The target was a DUF655 domain-containing protein.

Target sequence: MEDYAFIVDYLPQGRADLDIRSPLAYAVGEANFTLLSLQAKRDAPLAIGERVYIGKDFSLRAKIEKVNARVAYNDLTATAKLELPNVIHIMIKANEKRFIDFVNNAQPISLRFHVLDLLPGLGKKRLPIITGERRKGAFASFDDINSRTKIPMDKLIAKRIEQELMNPDEKYRLFVPSDRK

Starting binder sequence: MSERERIRRELEEIADIVFFTGRDIYERLEDLYYRTGGDGDIERAMDILMNSFQRIYAILMRAIRRAQ

Predicted complex (target, then binder):
């Protein structure tokens, strides 16, 4: 369930090709990166990257009238797809501790597979560097990871989230829960 | 640095060695398994290595938690 979302596209005139005449927005949920179609309130302009309340306390919904539906990546507009990587990166930086805890607690699942192997571009040579530095002391921030390992962990995590959003059949999901029950 | 912390760091180092060395061995066995058309002795060695890793790593993690 998403209480907050970040805007990736805003269409104040809706989408005529979908017979939608109300103000329309596409957004990413803060907790689970859920892709959402939103009805915006009239005369409440939204900016790409803006954080909005969409939770069950309707008195707190300042700019959003309702949540229309969950959407798939391919249902997003070209603008939303273009903006998605940057908005994801903003979301990661806004909740840094969550992702630093992920890196600090990541462990092997089996001899074939370390959780961090799922991060794109990490590579086999960089993984021992991360675990070695982590032994010396837990990472405090993305900047701490970068200074100690030269790995832009925030960018790798952002790319992984984007990949999970684009590929609904991804076998191993780190950040974007499966929509299957 | 306390003796407890020194022990914890040494156990963490051993756990990393077990994983990285075990993965290298497993990958090399797996390559040979396919190049031999599925040799049964290689397959048995891979299964034993995988199962042993799971057990050893879990025990080491418990010991690390106790040393904190």
């Amino acid at each position: 369930m998403e209480d907050y979302a970040f805007i990736v596209d805003y269409l104040p005139q809706g989408r005529a090709d979908l017979d939608i005449r109300s103000p329309l927005a596409y957004a990413v949920g803060e907790a689970n990166f859920t892709l959402l179609s939103l009805q915006a309130k009239r005369d409440a302009p939204l900016a790409i990257g803006e954080r909005v309340y969409i939770g069950k306390d309707f008195s707190l919904r300042a700019k959003i009238e309702k949540v229309n539906a969950r959407v798939a990546y391919n249902d997003l507009t070209a603008t939303a797809k273009l903006e998605l990587p940057n908005v994801i990166h903003i979301m990661i930086k806004a909740n840094e501790k969550r992702f630093i805890d992920f890196v600090n607690n990541a462990q092997p699942i089996s001899l074939r597979f370390h959780v961090l192997d799922l991060l794109p571009g990490l590579g086999k040579k960089r993984l021992p560097i991360i675990t070695g530095e982590r032994r010396k002391g837990a990472f405090a921030s993305f900047d701490d990871i970068n200074s100690r390992t030269k790995i832009p962990m925030d960018k790798l995590i952002a790319k992984r989230i984007e990949q999970e959003l684009m590929n609904p059949d991804e076998k191993y999901r780190l950040f974007v829960p499966s929509d299957r029950k | 640095m306390s003796e407890r912390e020194r022990i914890r760091r040494e156990l963490e180092e051993i756990a990393d060695i077990v994983f990285f060395t075990g993965r290298d061995i497993y990958e090399r066995l797996e390559d040979l398994y396919y190049r031999t058309g599925g040799d049964g002795d290689i397959e048995r060695a891979m299964d034993i290595l995988m199962n042993s890793f799971q057990r050893i790593y879990a025990i080491l993690m418990r010991a690390i938690r106790r040393a904190q």

None of these binders was made or assayed, so every structure and every effect on binding is a prediction.

## Mutant 1: Tyr26Trp/Phe53Arg

In the starting binder, Tyr26 lay against target Leu111 and Arg112, and Phe53 against target Pro108, Ser110 and Leu111. Tyr26Trp/Phe53Arg was predicted to destabilize the complex severely, so the starting design remained the current lead. The mutant could not be placed reliably on the target. A bulkier ring and a new charge may both fit poorly around Leu111, but their effects could not be separated.

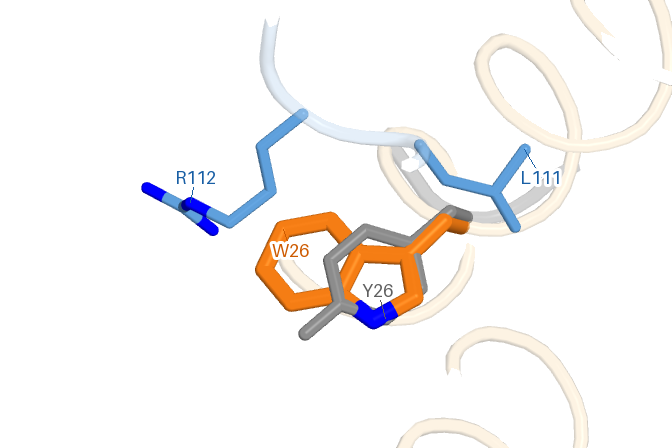
Tyr26Trp overlaid on the lead's pose, with the old side chain in gray, the new one in orange, and target Leu111 and Arg112 in blue. These views use one predicted model apiece and draw its polar contacts as dashes; some don't hold up in repeat predictions, and the text doesn't count them.

## Mutant 2: Asp16Leu/Phe20Met

Asp16Leu replaced the binder's salt-bridge partner for target Arg135, while Phe20Met replaced a ring resting on target Leu127, Pro128 and Thr131. The pair was predicted to be highly damaging and was dropped. No dependable binding mode emerged. Losing the charge pair, the broad aromatic surface or both could account for this.

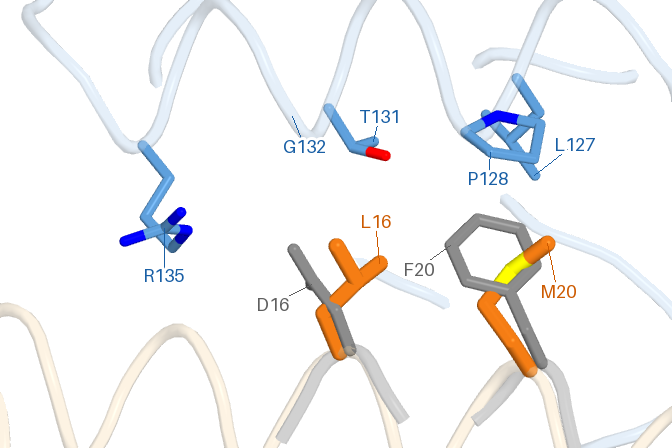
Asp16Leu/Phe20Met beside target Leu127, Pro128, Thr131 and Arg135.

## Mutant 3: Glu13Gln/Arg23Leu

Binder Glu13 leaned on target Arg135, and binder Arg23 both touched target Leu111 and formed a salt bridge with Asp117. A large destabilization was predicted for Glu13Gln/Arg23Leu, and the lead was kept. The new contacts were uncertain. Leucine cannot pair with Asp117, which is a plausible cost, although neutralizing Glu13 may also have mattered.

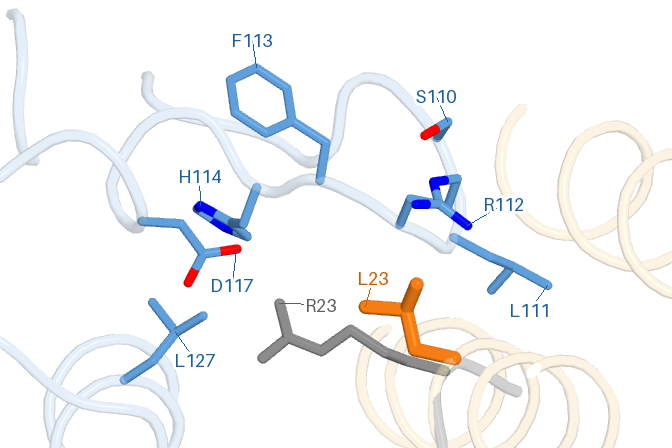
Arg23Leu superimposed on the lead's pose near target Leu111, Arg112, His114 and Asp117.

## Mutant 4: Glu27Met/Phe53Tyr

Glu27Met removed the binder's salt bridge to target Lys124, and Phe53Tyr added a hydroxyl to the ring covering target Pro108, Ser110 and Leu111. This mutant was predicted to destabilize the complex and was not adopted.

Met27 only grazed target Arg112, and Tyr53 retained just Leu111. Binder Arg23 also lost its contact with Leu111, and binder Met50 its contact with Ser110. The hydroxyl may have disturbed the fit along this target loop, though neither substitution was examined alone.

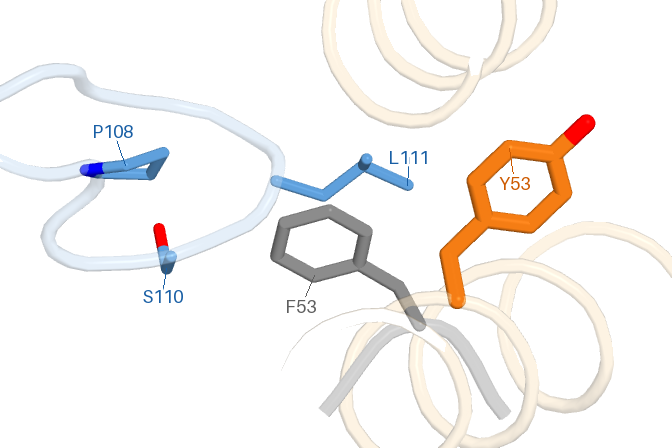
Phe53Tyr with target Pro108, Ser110 and Leu111.

## Mutant 5: Leu49Arg/Gln54Leu

On the binder's second helix, Leu49 contacted target Leu111, while Gln54 brushed target Ile109 and Ser110. Leu49Arg/Gln54Leu was predicted to be very damaging, leaving the lead unchanged. Without a trustworthy model of the complex, one possible explanation was that arginine brought a charge into the nonpolar surroundings of Leu111.

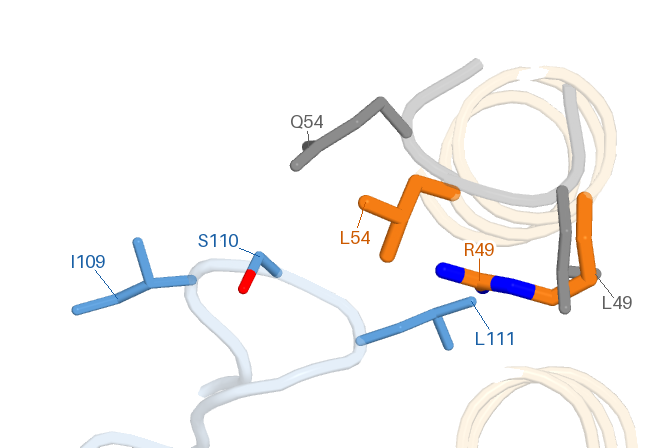
Leu49Arg/Gln54Leu overlaid on the lead's pose beside target Ile109, Ser110 and Leu111.

## Mutant 6: Asp16Leu/Arg23Lys

Asp16Leu/Arg23Lys altered the binder's salt-bridge partners for target Arg135 and Asp117, respectively; Arg23 had also rested on target Leu111. The prediction was a strongly destabilized complex, and both substitutions were discarded. The binder's position was unresolved. Lysine keeps the charge of arginine but has less reach and fewer hydrogen-bond donors. Still, Asp16Leu was shared with mutant 2 and could explain both results by itself.

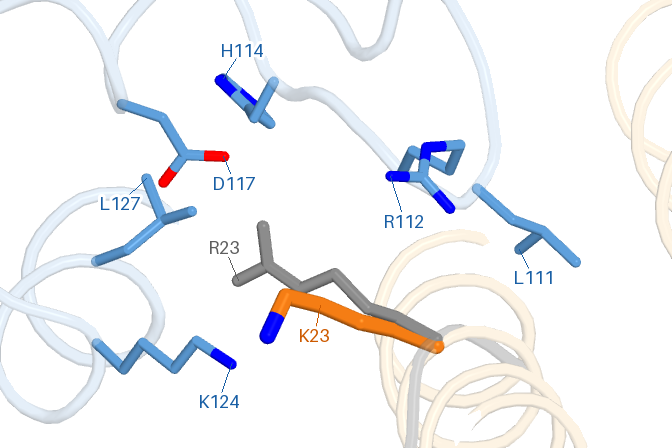
Arg23Lys on the lead's pose, with target Leu111, His114, Asp117 and Lys124.

## Mutant 7: Gly22Trp/Tyr26Thr

Binder Gly22 made only glancing contact with target Leu111, whereas Tyr26, a helical turn away, lay against Leu111 and Arg112. Gly22Trp/Tyr26Thr was predicted to destabilize the complex greatly and was set aside. It had no well-defined placement. Tryptophan may have crowded the space that glycine left for Leu111, and threonine was probably too short to replace the tyrosine ring.

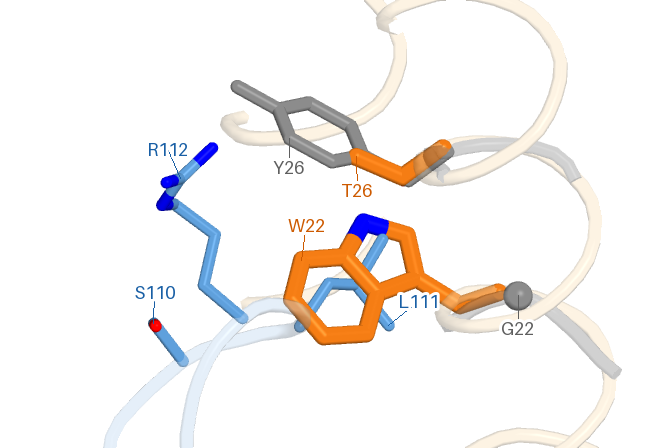
Gly22Trp/Tyr26Thr superimposed on the lead's pose next to target Ser110, Leu111 and Arg112.

## Mutant 8: Arg23Leu/Glu27Asp

Arg23Leu again replaced the binder residue that met target Leu111 and Asp117, while Glu27Asp shortened the acid paired with target Lys124. Together they were predicted to be severely damaging, and the lead stood. New contacts could not be assigned. Every mutant lacking Arg23 had now fared very poorly, suggesting that the arginine mattered, although each carried a second substitution.

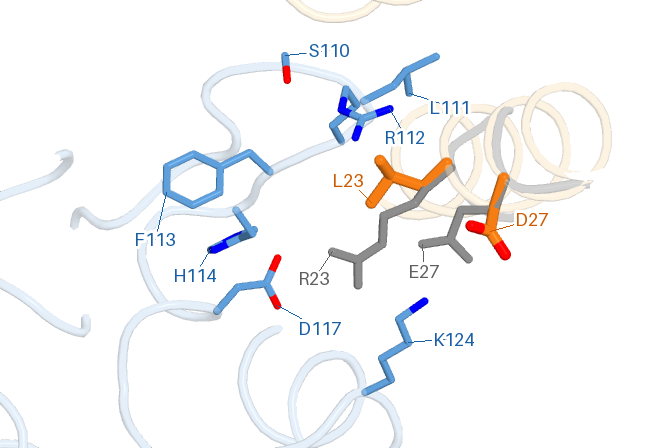
Arg23Leu/Glu27Asp overlaid on the lead's pose near target Leu111, Arg112, Asp117 and Lys124.

## Mutant 9: Arg9Lys/Gln54Lys

Binder Arg9 lay along target Lys136 and hydrogen-bonded to its backbone, and binder Gln54 lightly touched target Ile109 and Ser110. Arg9Lys/Gln54Lys was predicted to destabilize the complex sharply and was rejected.

Lys9 lost the hydrogen bond and merely skimmed target Arg135 and Lys136. Lys54 made no persistent contact, and binder Arg23 came away from target Leu111. Positive charge alone may not be enough at position 9, and an added lysine at 54 may be unwelcome near this basic site.

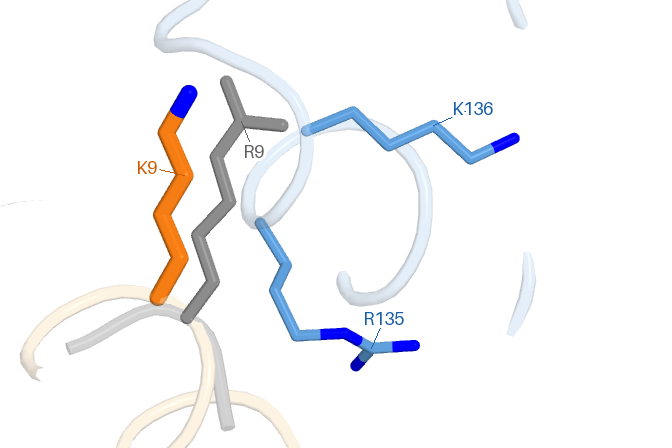
Arg9Lys beside target Arg135 and Lys136.

## Mutant 10: Met50Glu/Tyr57Arg

Binder Met50 rested on target Ser110, Leu111 and Arg112, while binder Tyr57 hydrogen-bonded to target Gln107 and touched Pro108. Met50Glu/Tyr57Arg was predicted to stabilize the complex and became the current lead.

Glu50 stayed against Ser110 and gained a hydrogen bond to the backbone of Leu111. Arg57 preserved both of the tyrosine's interactions. A carboxylate can accept a hydrogen bond from an exposed backbone NH, which may have helped fix the target loop in place, but the benefit could not be assigned to either substitution alone.

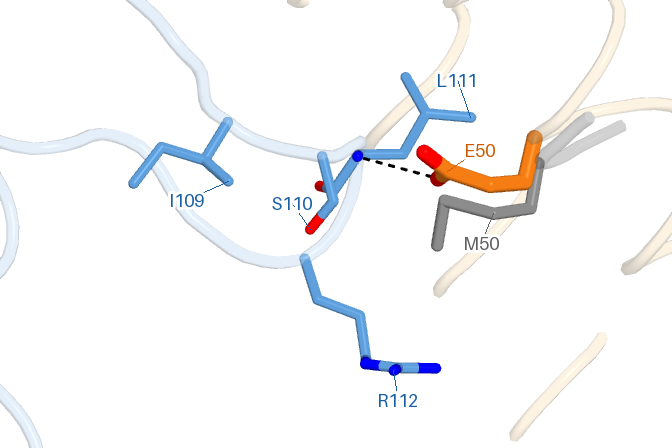
Met50Glu with target Ile109, Ser110, Leu111 and Arg112.

## Mutant 11: Glu27Met/Ala67Leu

In the new lead, Glu27 still paired with target Lys124, and Ala67 had no lasting contact with the target. Glu27Met/Ala67Leu was predicted to be tolerated, with no clear gain, so it was not carried forward. Met27 settled against target Arg112, binder Glu50 gained packing against target Leu111, and Leu67 stayed off the interface. The added packing may have offset the lost salt bridge.

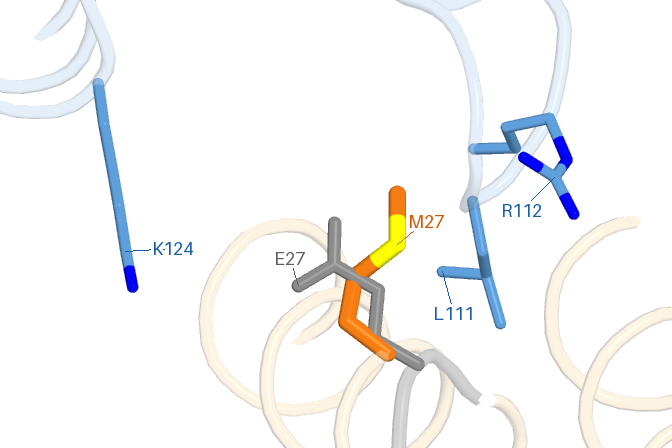
Glu27Met in mutant 11, with target Leu111, Arg112 and Lys124.

## Mutant 12: Glu27Met/Ala45Leu

Glu27Met again removed the bridge to target Lys124, this time alongside Ala45Leu at a binder position outside the interface. The predicted stability of the complex was about unchanged, and the lead was retained. Met27 met target Arg112 as before, but binder Tyr26 lost its own contact with that residue, and Leu45 did not engage the target. This looked like another roughly even exchange of contacts.

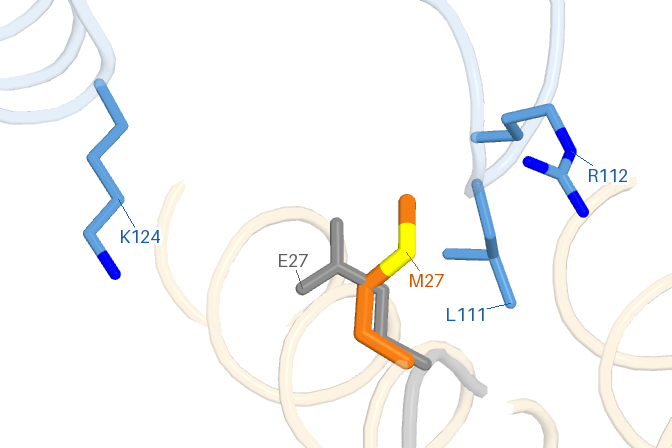
Glu27Met in mutant 12, near target Leu111, Arg112 and Lys124.

## Mutant 13: Glu27Tyr/Arg57Lys

Glu27Tyr replaced the binder's partner for target Lys124, and Arg57Lys changed the residue that hydrogen-bonded to target Gln107 and lay on Pro108. The combination was predicted to be damaging and went no further.

Tyr27 hydrogen-bonded to the backbone of target Arg112. Lys57 remained on Pro108 and bonded to its backbone, giving up Gln107. Binder Arg23 gained hydrogen bonds to the backbones of target Leu111 and Arg112, and binder Asp16 gained packing against target Arg135. These gains did not explain the outcome; losing the Gln107 bond or the Lys124 bridge may have outweighed them.

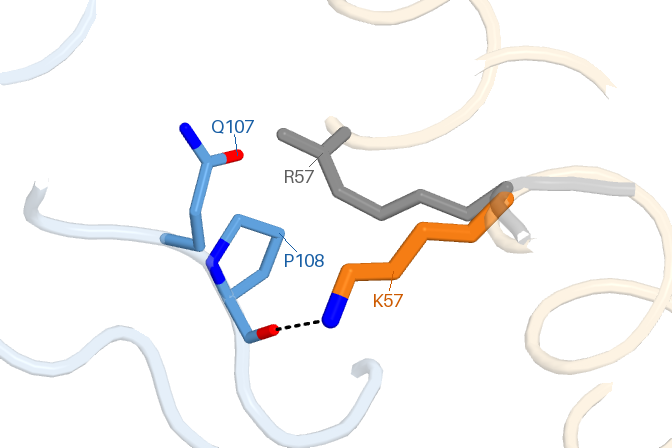
Arg57Lys beside target Gln107 and Pro108.

## Mutant 14: Glu13Met/Leu49Arg

Binder Glu13 touched target Arg135, and binder Leu49 touched target Leu111. With Glu13Met/Leu49Arg, the complex was predicted to be heavily destabilized, so the lead did not change. No reliable arrangement of the two chains was found. As in mutant 5, arginine beside Leu111 was a plausible cause, but so was removing an acid near Arg135, as in mutant 3.

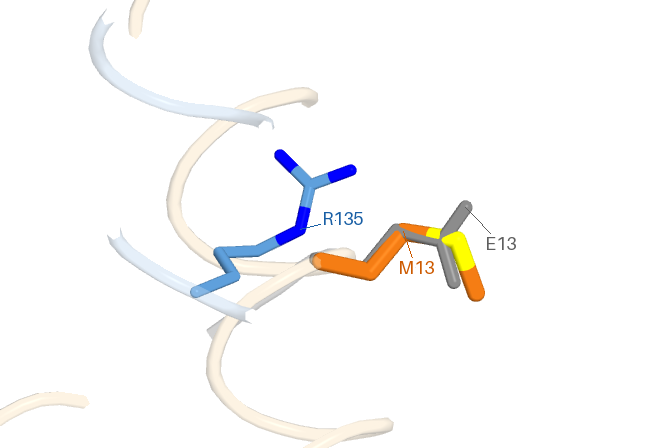
Glu13Met overlaid on the lead's pose next to target Arg135.

## Mutant 15: Glu27Met/Tyr34Glu

Glu27Met, which removed the salt bridge to target Lys124, was joined by Tyr34Glu, at a binder position with no sustained target contact. This pair was predicted to be advantageous and became the current lead.

Met27 lay against target Arg112, binder Glu50 gained packing against target Leu111, and Glu34 made no consistent contact. Mutant 11 had shown the same contact changes without a benefit, which pointed toward Tyr34Glu, although it was never examined alone. The contacts did not explain the difference; longer-range attraction between the new acid and the basic site was one possibility.

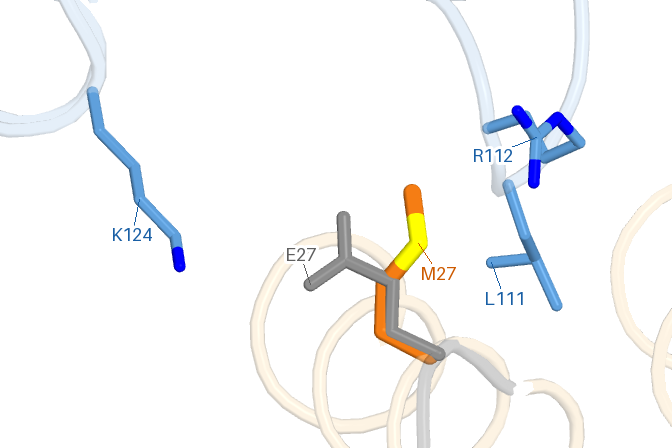
Glu27Met in mutant 15, beside target Leu111, Arg112 and Lys124.

## Final design

Mutant 15 was the best design overall. It carried Glu27Met/Tyr34Glu/Met50Glu/Tyr57Arg and was predicted to form a much more stable complex than the starting binder. In its confidently modelled interface, binder Gln54 also hydrogen-bonded to the backbone of target Ile109.

Final binder sequence: MSERERIRRELEEIADIVFFTGRDIYMRLEDLYERTGGDGDIERAMDILENSFQRIRAILMRAIRRAQ

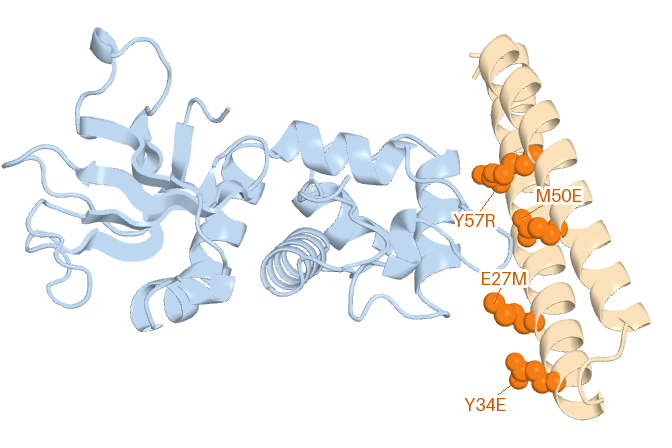
The final complex, with the target in pale blue, the binder in pale orange and the substituted side chains as orange spheres.

## What the predictions favor

The predictions favor a binder that surrounds target Leu111 and its loop with aromatic and aliphatic side chains, here Phe19, Tyr26, Leu49 and Phe53, with Gly22 leaving room. Binder Phe20 covers a second patch at target Leu127, Pro128 and Thr131.

Around this packing, the favored binder supplies matched polar partners: Arg23 for target Asp117, Asp16 for Arg135 (flanked by binder Glu12 and Glu13), Glu30 for Arg112, and Arg9 for the Lys136 backbone. Binder Glu50 and Arg57, bonding to the Leu111 backbone and Gln107, are favored as a pair. Position 27 accepts glutamate or methionine, with methionine faring best alongside Glu34.

Because substitutions came in pairs, each individual warning is tentative. The predictions argue against arginine at binder position 49 or 53, a hydroxyl on Phe53, bulk at 22, and replacing Phe20 or Tyr26. They also disfavor removing the acids at 13 and 16, placing leucine at 23, and treating lysine as a stand-in for arginine at 9, 23 or 57.